The target is a DUF3558 domain-containing protein from Streptomyces, possibly just one domain of it. Its binding site spans a helix, several strands and nearby loops, with a hydrophobic patch bordered by charged side chains.

Target sequence: MMTGTPGKRSAVSVRGAALLAAALISLPGCSDQKTFEVSELCGTKADPALVAPFLPEGEELKVDDSLTEPGQPRCKVYVDGTLHLYLRGDIVEADFDPLKATERSMRRLGHPAPADIGDGATVADHGAMTVRACTYQGEKRQYVLDLDGVDRPQDTAERRRALEEFLRSQLPVAMEAEGCRP

The starting design is a 63-residue helical minibinder: QDDREEFEELVEFIEERFENNKEAQDFLEDVKEYLKENKSKGESVSSSKYKFIFNQLLDFLII

The predicted pose of the binder on its target:
């Protein structure tokens, strides 16, 4: 029993003093940014997954429908005081072409191109419009659904696809909500 | 309801405010033709087409 080496327990205690000088690093929390789920646009159901691409994270979402009139919804969505989408609906006479009548406005939104939505559509870089025939209050009319003022997603091809998918999904819901029956 | 007075007020507003804007003046020509045709038929002035186009044009011109 000449090889008993009890020294290992004494060596561990010396290292404890070095740890007293070390400061714990804690990371500050990020800001209280939220991802918004928008399931309704000015009294009309909406798919949150199709709205979300247009919206940044932020602290406050505001929906402003103060310009809405019967058969004429006007829906502005703000995040932290910045407008991120403007959804408009209109019930118009069947005997004109709203897409042709608004060609200049659509050119301002960037590279307008036709899309296969409703009875016709135009998709641009920053907005889109679609039309569909309906019966409204016993009369032949057409519904116009228009999304304007979008800058998100940042990739233009992705944004144009998001506009298409939103309008394709939203058009029948918007028409039903206004009583414009295909 | 008859919206003639409303359309006439909008025409005057755009005519004065945007007198050097070709697009606005071309649109006003169409509205003036509508109002003239509607008057000759003795019909009330109520057209969602021209209200729609006015709203689109105003958003474009004012932005």
């Amino acid at each position: 029993m000449m090889t008993g080496t009890p020294g290992k327990r004494s060596a561990v205690s010396v290292r404890g003093a070095a740890l007293l000088a070390a400061a714990l690093i804690s990371l500050p929390g990020c800001s209280d940014q939220k991802t918004f789920e928008v399931s309704e646009l000015c009294g009309t159901k909406a798919d949150p997954a199709l709205v979300a691409p247009f919206l940044p994270e932020g602290e406050e979402l505001k929906v402003d429908d103060s310009l809405t009139e019967p058969g004429q919804p006007r829906c502005k969505v703000y995040v932290d005081g910045t407008l991120h989408l403007y959804l408009r609906g209109d019930i118009v006479e069947a005997d004109f072409d709203p897409l042709k009548a608004t060609e200049r406005s659509m050119r301002r939104l960037g590279h307008p191109a036709p899309a296969d939505i409703g009875d016709g559509a135009t998709v641009a870089d920053h907005g889109a419009m679609t039309v569909r025939a309906c019966t409204y209050q016993g009369e032949k009319r057409q519904y116009v659904l228009d999304l304007d003022g979008v800058d998100r997603p940042q990739d233009t091809a992705e944004r144009r696809r998001a506009l298409e998918e939103f309008l394709r999904s939203q058009l029948p819901v918007a028409m039903e909500a206004e009583g414009c029956r295909p | 309801q008859d919206d003639r007075e409303e359309f006439e007020e909008l025409v005057e507003f755009i005519e004065e405010r945007f007198e050097n804007n070709k697009e606005a003046q071309d649109f006003l020509e169409d509205v003036k033709e509508y109002l003239k045709e509607n008057k000759s038929k003795g019909e009330s002035v109520s057209s969602s087409k021209y209200k729609f186009i006015f709203n689109q044009l105003l958003d474009f011109l004012i932005i």

All structures and outcomes here are computed, not measured in an assay. Each trial makes swaps in the best binder so far, called the reference, and they carry forward only if the variant replaces it. Below, residues numbered up to 63 are the binder's, and higher ones are the target's.

## Trial 1: I62D and I63M

Neither isoleucine, at the binder's C-terminal end, has a steady target contact. Are I62D and I63M deleterious to binding?

Prediction: No, they are advantageous, and the variant becomes the reference. D62 only grazes target K76, and M63 finds no partner. Elsewhere, binder S48 and K49 gain backbone hydrogen bonds to target E93, so the benefit may be indirect.

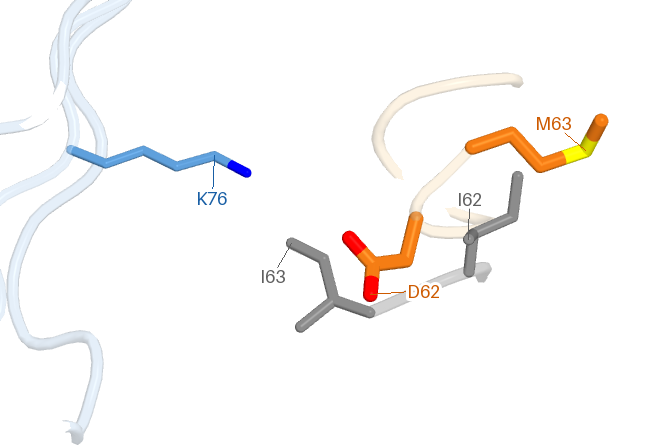
I62D and I63M near target K76, with the old binder laid onto the new pose, old side chains gray, new ones orange and target residues blue. Here and below, any dashes link polar atoms that lie close in one sampled model; only those that persist from model to model count as bonds in the text.

## Trial 2: F27L and F52S

F27, in helix 2, rests against target R108. F52, in helix 3, nestles among target D90, V92, F96, P98, T102, M129 and V144. How do F27L and F52S affect affinity?

Prediction: Affinity decreases sharply. No reliable bound pose emerges. A small, polar serine probably cannot cover the hydrophobic patch, though F27L may contribute.

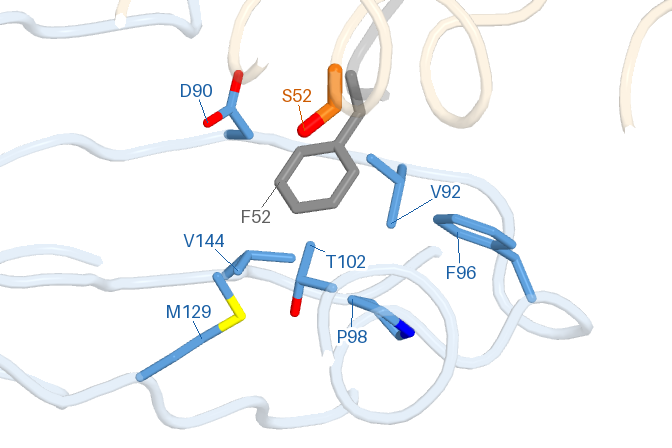
F52S laid onto the earlier pose, among target residues including V92, F96 and M129.

## Trial 3: E23Q and F60M

E23, in helix 2, brushes target R108, while F60, in helix 3, lies against it. Do E23Q and F60M bring a gain in affinity?

Prediction: No, they reduce it. Neither new residue holds a target contact, and the backbone bonds to target E93 disappear. R108 may prefer an aromatic face or an acid nearby, and this pair removes one of each.

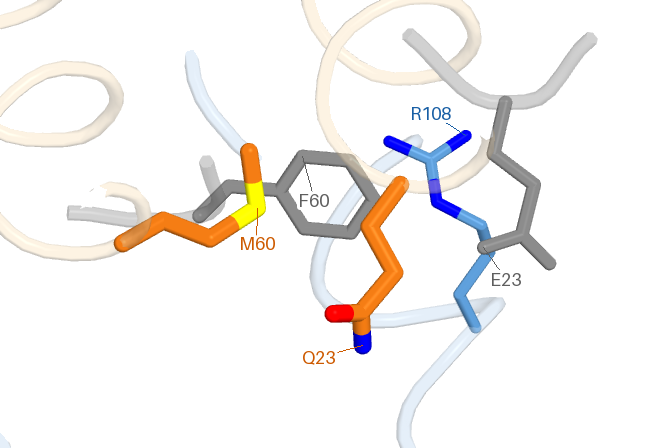
E23Q and F60M beside target R108.

## Trial 4: E9K and D59E

E9, in helix 1, has no lasting target contact. D59, in helix 3, forms salt bridges with target R74 and R88 and a hydrogen bond to Y86. What affinity change is expected from E9K with D59E?

Prediction: An increase, making this the reference. K9 stays unengaged, E59 retains only R88, and binder E23 gains a salt bridge to target R108. These contacts do not clearly explain the gain.

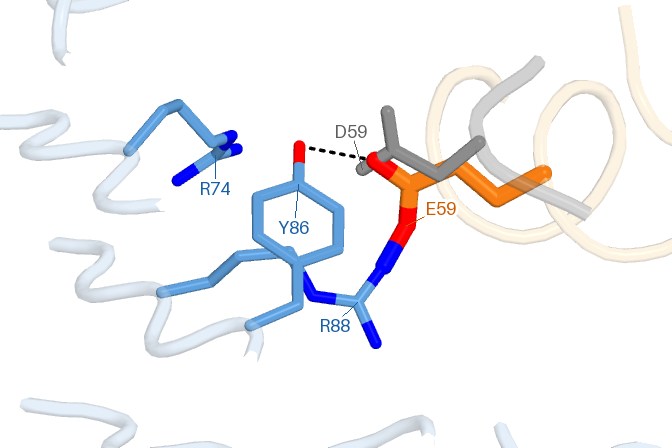
D59E with target R74, Y86 and R88.

## Trial 5: Q56H and F60E

In helix 3, Q56 touches target T102, while F60 lies against R104, S105 and R108, with a backbone hydrogen bond to the last. Is a variant with Q56H and F60E at least as good as the reference?

Prediction: No, it falls far short. H56 hydrogen-bonds to target R88 and D90, and E60 bonds to S105 and pairs with R108, but binder Y34 leaves target F96 and A101. The new polar links may not repay the lost aromatic packing.

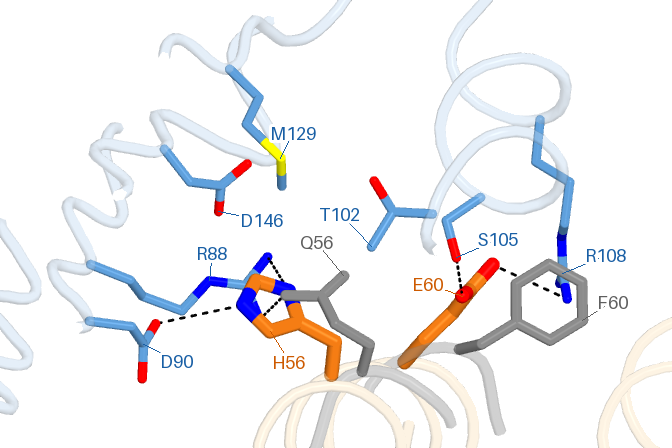
Q56H and F60E with target residues including R88, D90, S105 and R108.

## Trial 6: E23D and F27W

In helix 2, E23 forms a salt bridge with target R108, and F27 leans on R104. Do E23D and F27W reduce affinity?

Prediction: Yes, affinity seems to decrease. D23 touches R108 without the salt bridge. W27 meets target S105 and R108, while binder F60 loses R104 and S105. The shorter acid may lack reach, or the larger ring may crowd F60.

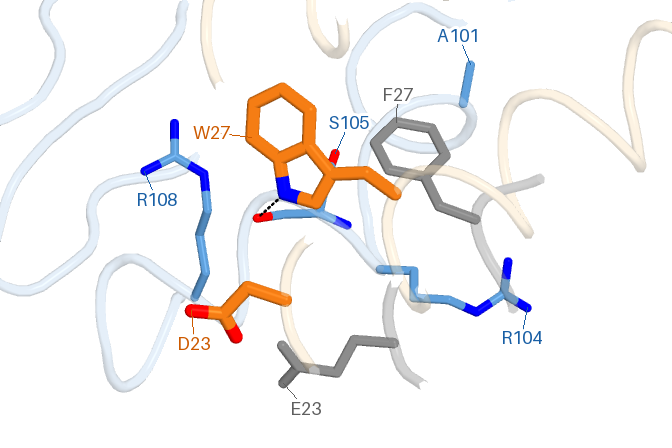
E23D and F27W near target A101, R104, S105 and R108.

## Trial 7: D26A and S47L

D26, in helix 2, holds target R104 through a salt bridge and a backbone hydrogen bond. Loop residue S47 skims target E93. Are D26A and S47L harmful to binding?

Prediction: Yes, severely. The variant cannot be placed on the target with confidence. Removing an acid that faces the target's arginines is a plausible cause, but so is adding a greasy leucine to the loop.

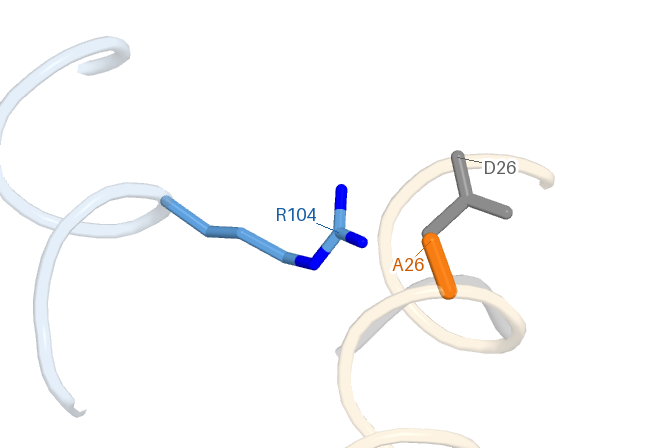
D26A laid onto the earlier pose, beside target R104.

## Trial 8: S47K and K49Q

S47 lightly contacts target E93. In the same loop, K49 makes a backbone bond to E93, touches F96 and pairs with D95. What do S47K and K49Q do to affinity?

Prediction: Affinity drops steeply. K47 has no stable partner, and Q49 keeps only F96. The lost salt bridge or the rearranged hydrogen bonds around E93 could be responsible.

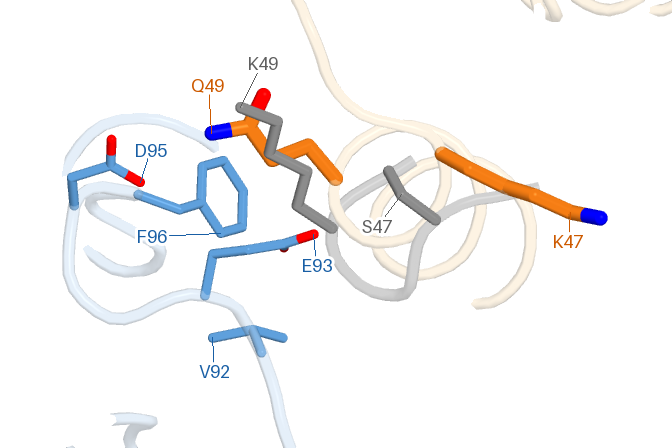
S47K and K49Q with target V92, E93, D95 and F96.

## Trial 9: K36E and Q56L

K36, in helix 2, makes no steady target contact, and Q56 sits against target T102. Is K36E with Q56L a gain-of-affinity pair?

Prediction: No, it greatly reduces affinity. E36 remains unengaged, while L56 settles against target R88 and binder E59 loses its packing there. Leucine may be a poor match for this charged area, although the charge reversal at 36 could also matter.

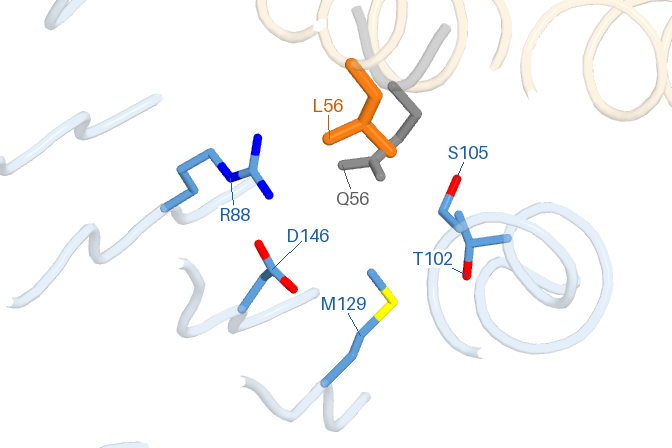
Q56L among target residues including R88, T102 and D146.

## Trial 10: F52M and F60L

F52 occupies the hydrophobic patch, and F60 covers target R104, S105 and R108. What change in affinity should we expect from F52M and F60L?

Prediction: A large decrease. There is no dependable pose to inspect. Both replacements are hydrophobic, which suggests that ring shape or size matters at one or both positions.

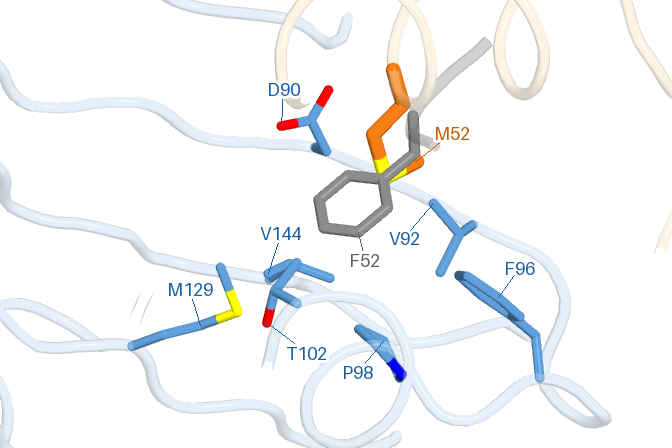
F52M laid onto the earlier pose, near target residues including V92, F96 and V144.

## Trial 11: F52E and E59Q

F52 contacts target V92, F96 and their neighbors, while E59 pairs with R88. If the bar is matching the reference, does F52E with E59Q clear it?

Prediction: No, it misses by a wide margin. No convincing complex forms. Glutamate at 52 would put a charge on the hydrophobic patch beside target D90, probably a costly move, and glutamine at 59 cannot form a salt bridge.

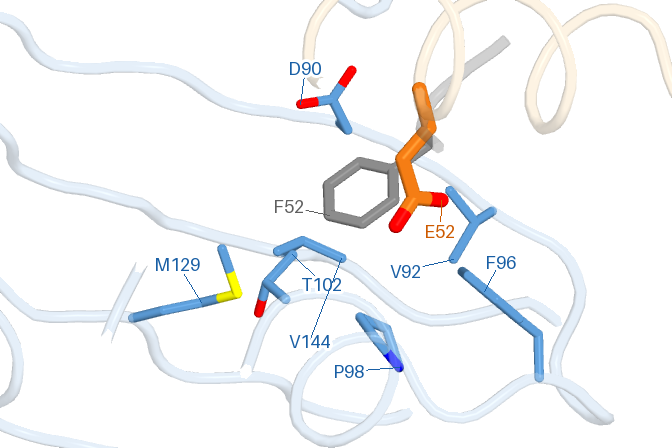
F52E laid onto the earlier pose, near target residues including D90, V92 and F96.

## Trial 12: Y34M and I53R

Y34, in helix 2, lies against target F96 and A101, and I53, in helix 3, also meets F96. Do Y34M and I53R weaken binding?

Prediction: Yes, affinity seems to fall a long way. The pose is too uncertain to read. Both swaps plausibly disturb the packing around F96, one by removing a ring and the other by adding a charge.

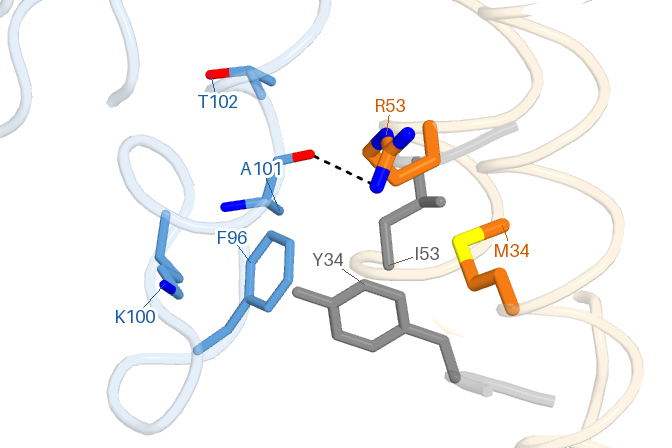
Y34M and I53R with target F96, K100, A101 and T102.

## Trial 13: V31T and Q56R

V31, in helix 2, has no regular target partner, and Q56 touches target T102. Are V31T and Q56R deleterious to binding?

Prediction: No, they help, and this variant becomes the reference. T31 stays off the target, while R56 forms salt bridges with target D90 and D146, despite the like charges of R74 and R88 nearby. Arginine's reach and positive charge probably suit these acids better than glutamine, histidine or leucine do, though V31T may share the credit.

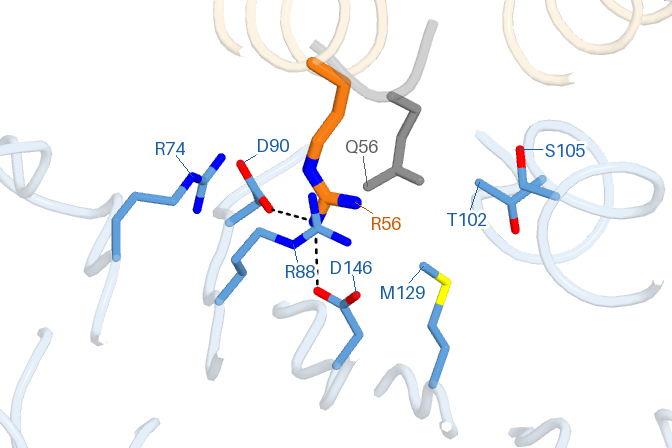
Q56R among target residues including R74, R88, D90 and D146.

## Trial 14: K49Q and I53L

In this reference, K49 has no persistent target contact, and I53 rests on target F96. What is the effect of K49Q and I53L on affinity?

Prediction: Affinity decreases greatly. The pose shifts, with Q49 meeting F96 and L53 only grazing target A101. Isoleucine's branching may fit F96 better, but K49Q also appears in trial 8 and cannot be ruled out.

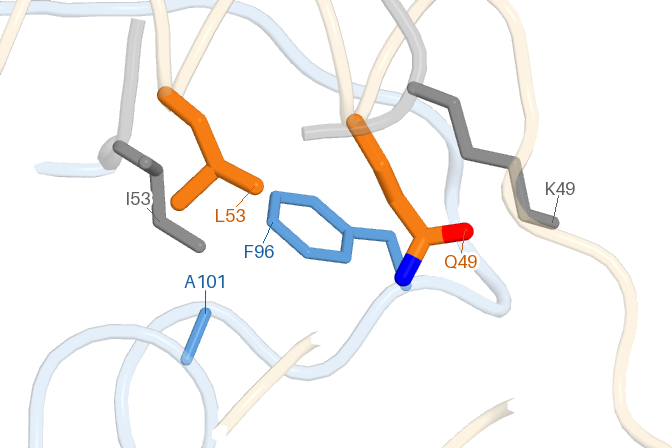
K49Q and I53L near target F96 and A101, with the old binder laid onto the new pose.

## Trial 15: N21D and D26E

Loop residue N21 has no steady target partner, and D26 now pairs with target R108. Do N21D and D26E improve affinity?

Prediction: No, they reduce it substantially. D21 remains unengaged, E26 pairs with target R104 instead, and binder E23 loses R108. The longer acid may unsettle helix 2, but the contacts do not account for so large a drop.

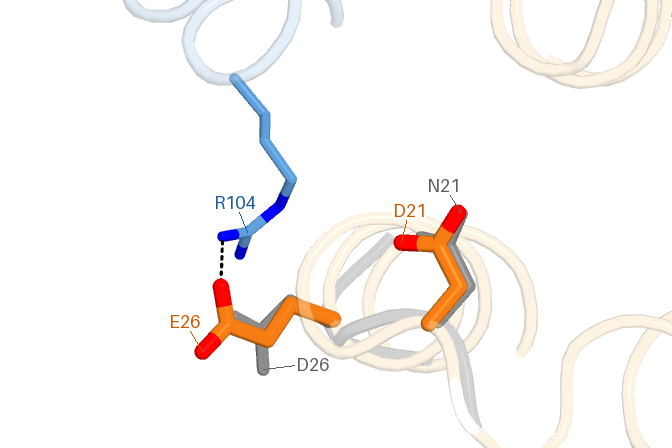
N21D and D26E with target R104, the old binder laid onto the new pose.

## Trial 16: E29Q and F52W

E29, in helix 2, touches target R104, and F52 sits against D90, V92, F96 and T102. What is the expected affinity change for E29Q with F52W?

Prediction: A large decrease. Q29 still touches R104, and W52 adds a hydrogen bond to D90 and reaches target P98 and M129. However, binder Y34 loses target D97 and K100. The bigger ring may displace its neighbors, and the lost charge at 29 may also count.

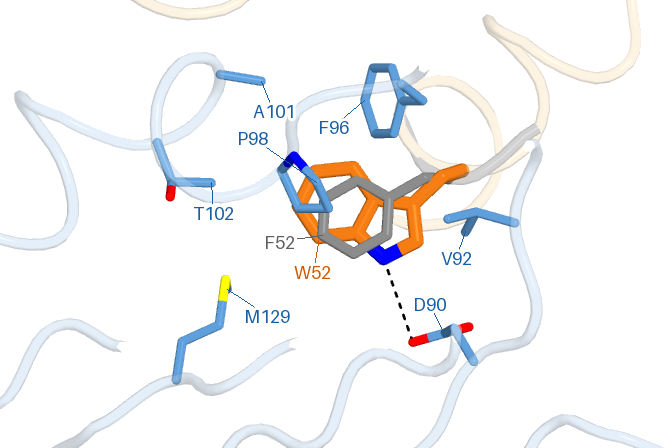
F52W among target residues including D90, F96, P98 and M129.

## What the target wants

The best design comes from trial 13 and is predicted to bind far better than the start. It carries E9K, V31T, Q56R, D59E, I62D and I63M.

Final sequence: QDDREEFEKLVEFIEERFENNKEAQDFLEDTKEYLKENKSKGESVSSSKYKFIFNRLLEFLDM

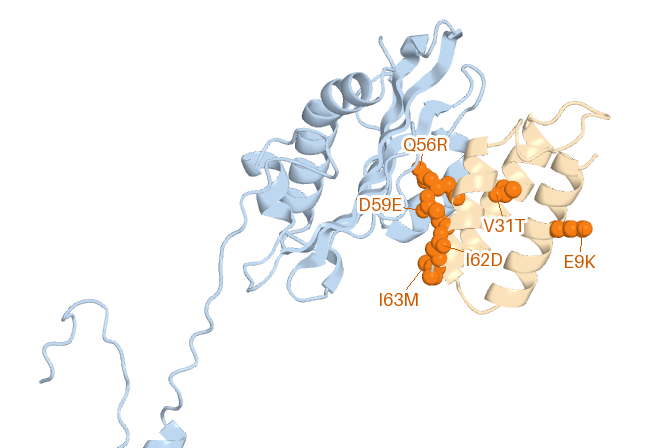
The final complex, with the target pale blue, the binder pale orange and side chains that differ from the start as orange spheres.

Because the swaps come in pairs, preferences at single positions are inferences. The predictions favor a closely fitted hydrophobic center: phenylalanine at binder position 52 against target V92 and F96, with Y34 and I53 also surrounding F96.

Around that center, they favor complementary charges: arginine at 56 for target D90 and D146, an acid at 59 for R74 and R88, and aspartate at 26 for R108. Binder D30 hydrogen-bonds to the backbone of the target helix and E37 pairs with target K100, though no trial varies either.

The predictions argue against making position 52 smaller, larger or charged, and against putting leucine at 56. They also favor keeping F27, K49 and F60, since every variant replacing one fares worse, even though none holds a steady target contact in the final complex. Even conservative swaps call for caution here, especially when a new contact comes at the cost of existing packing.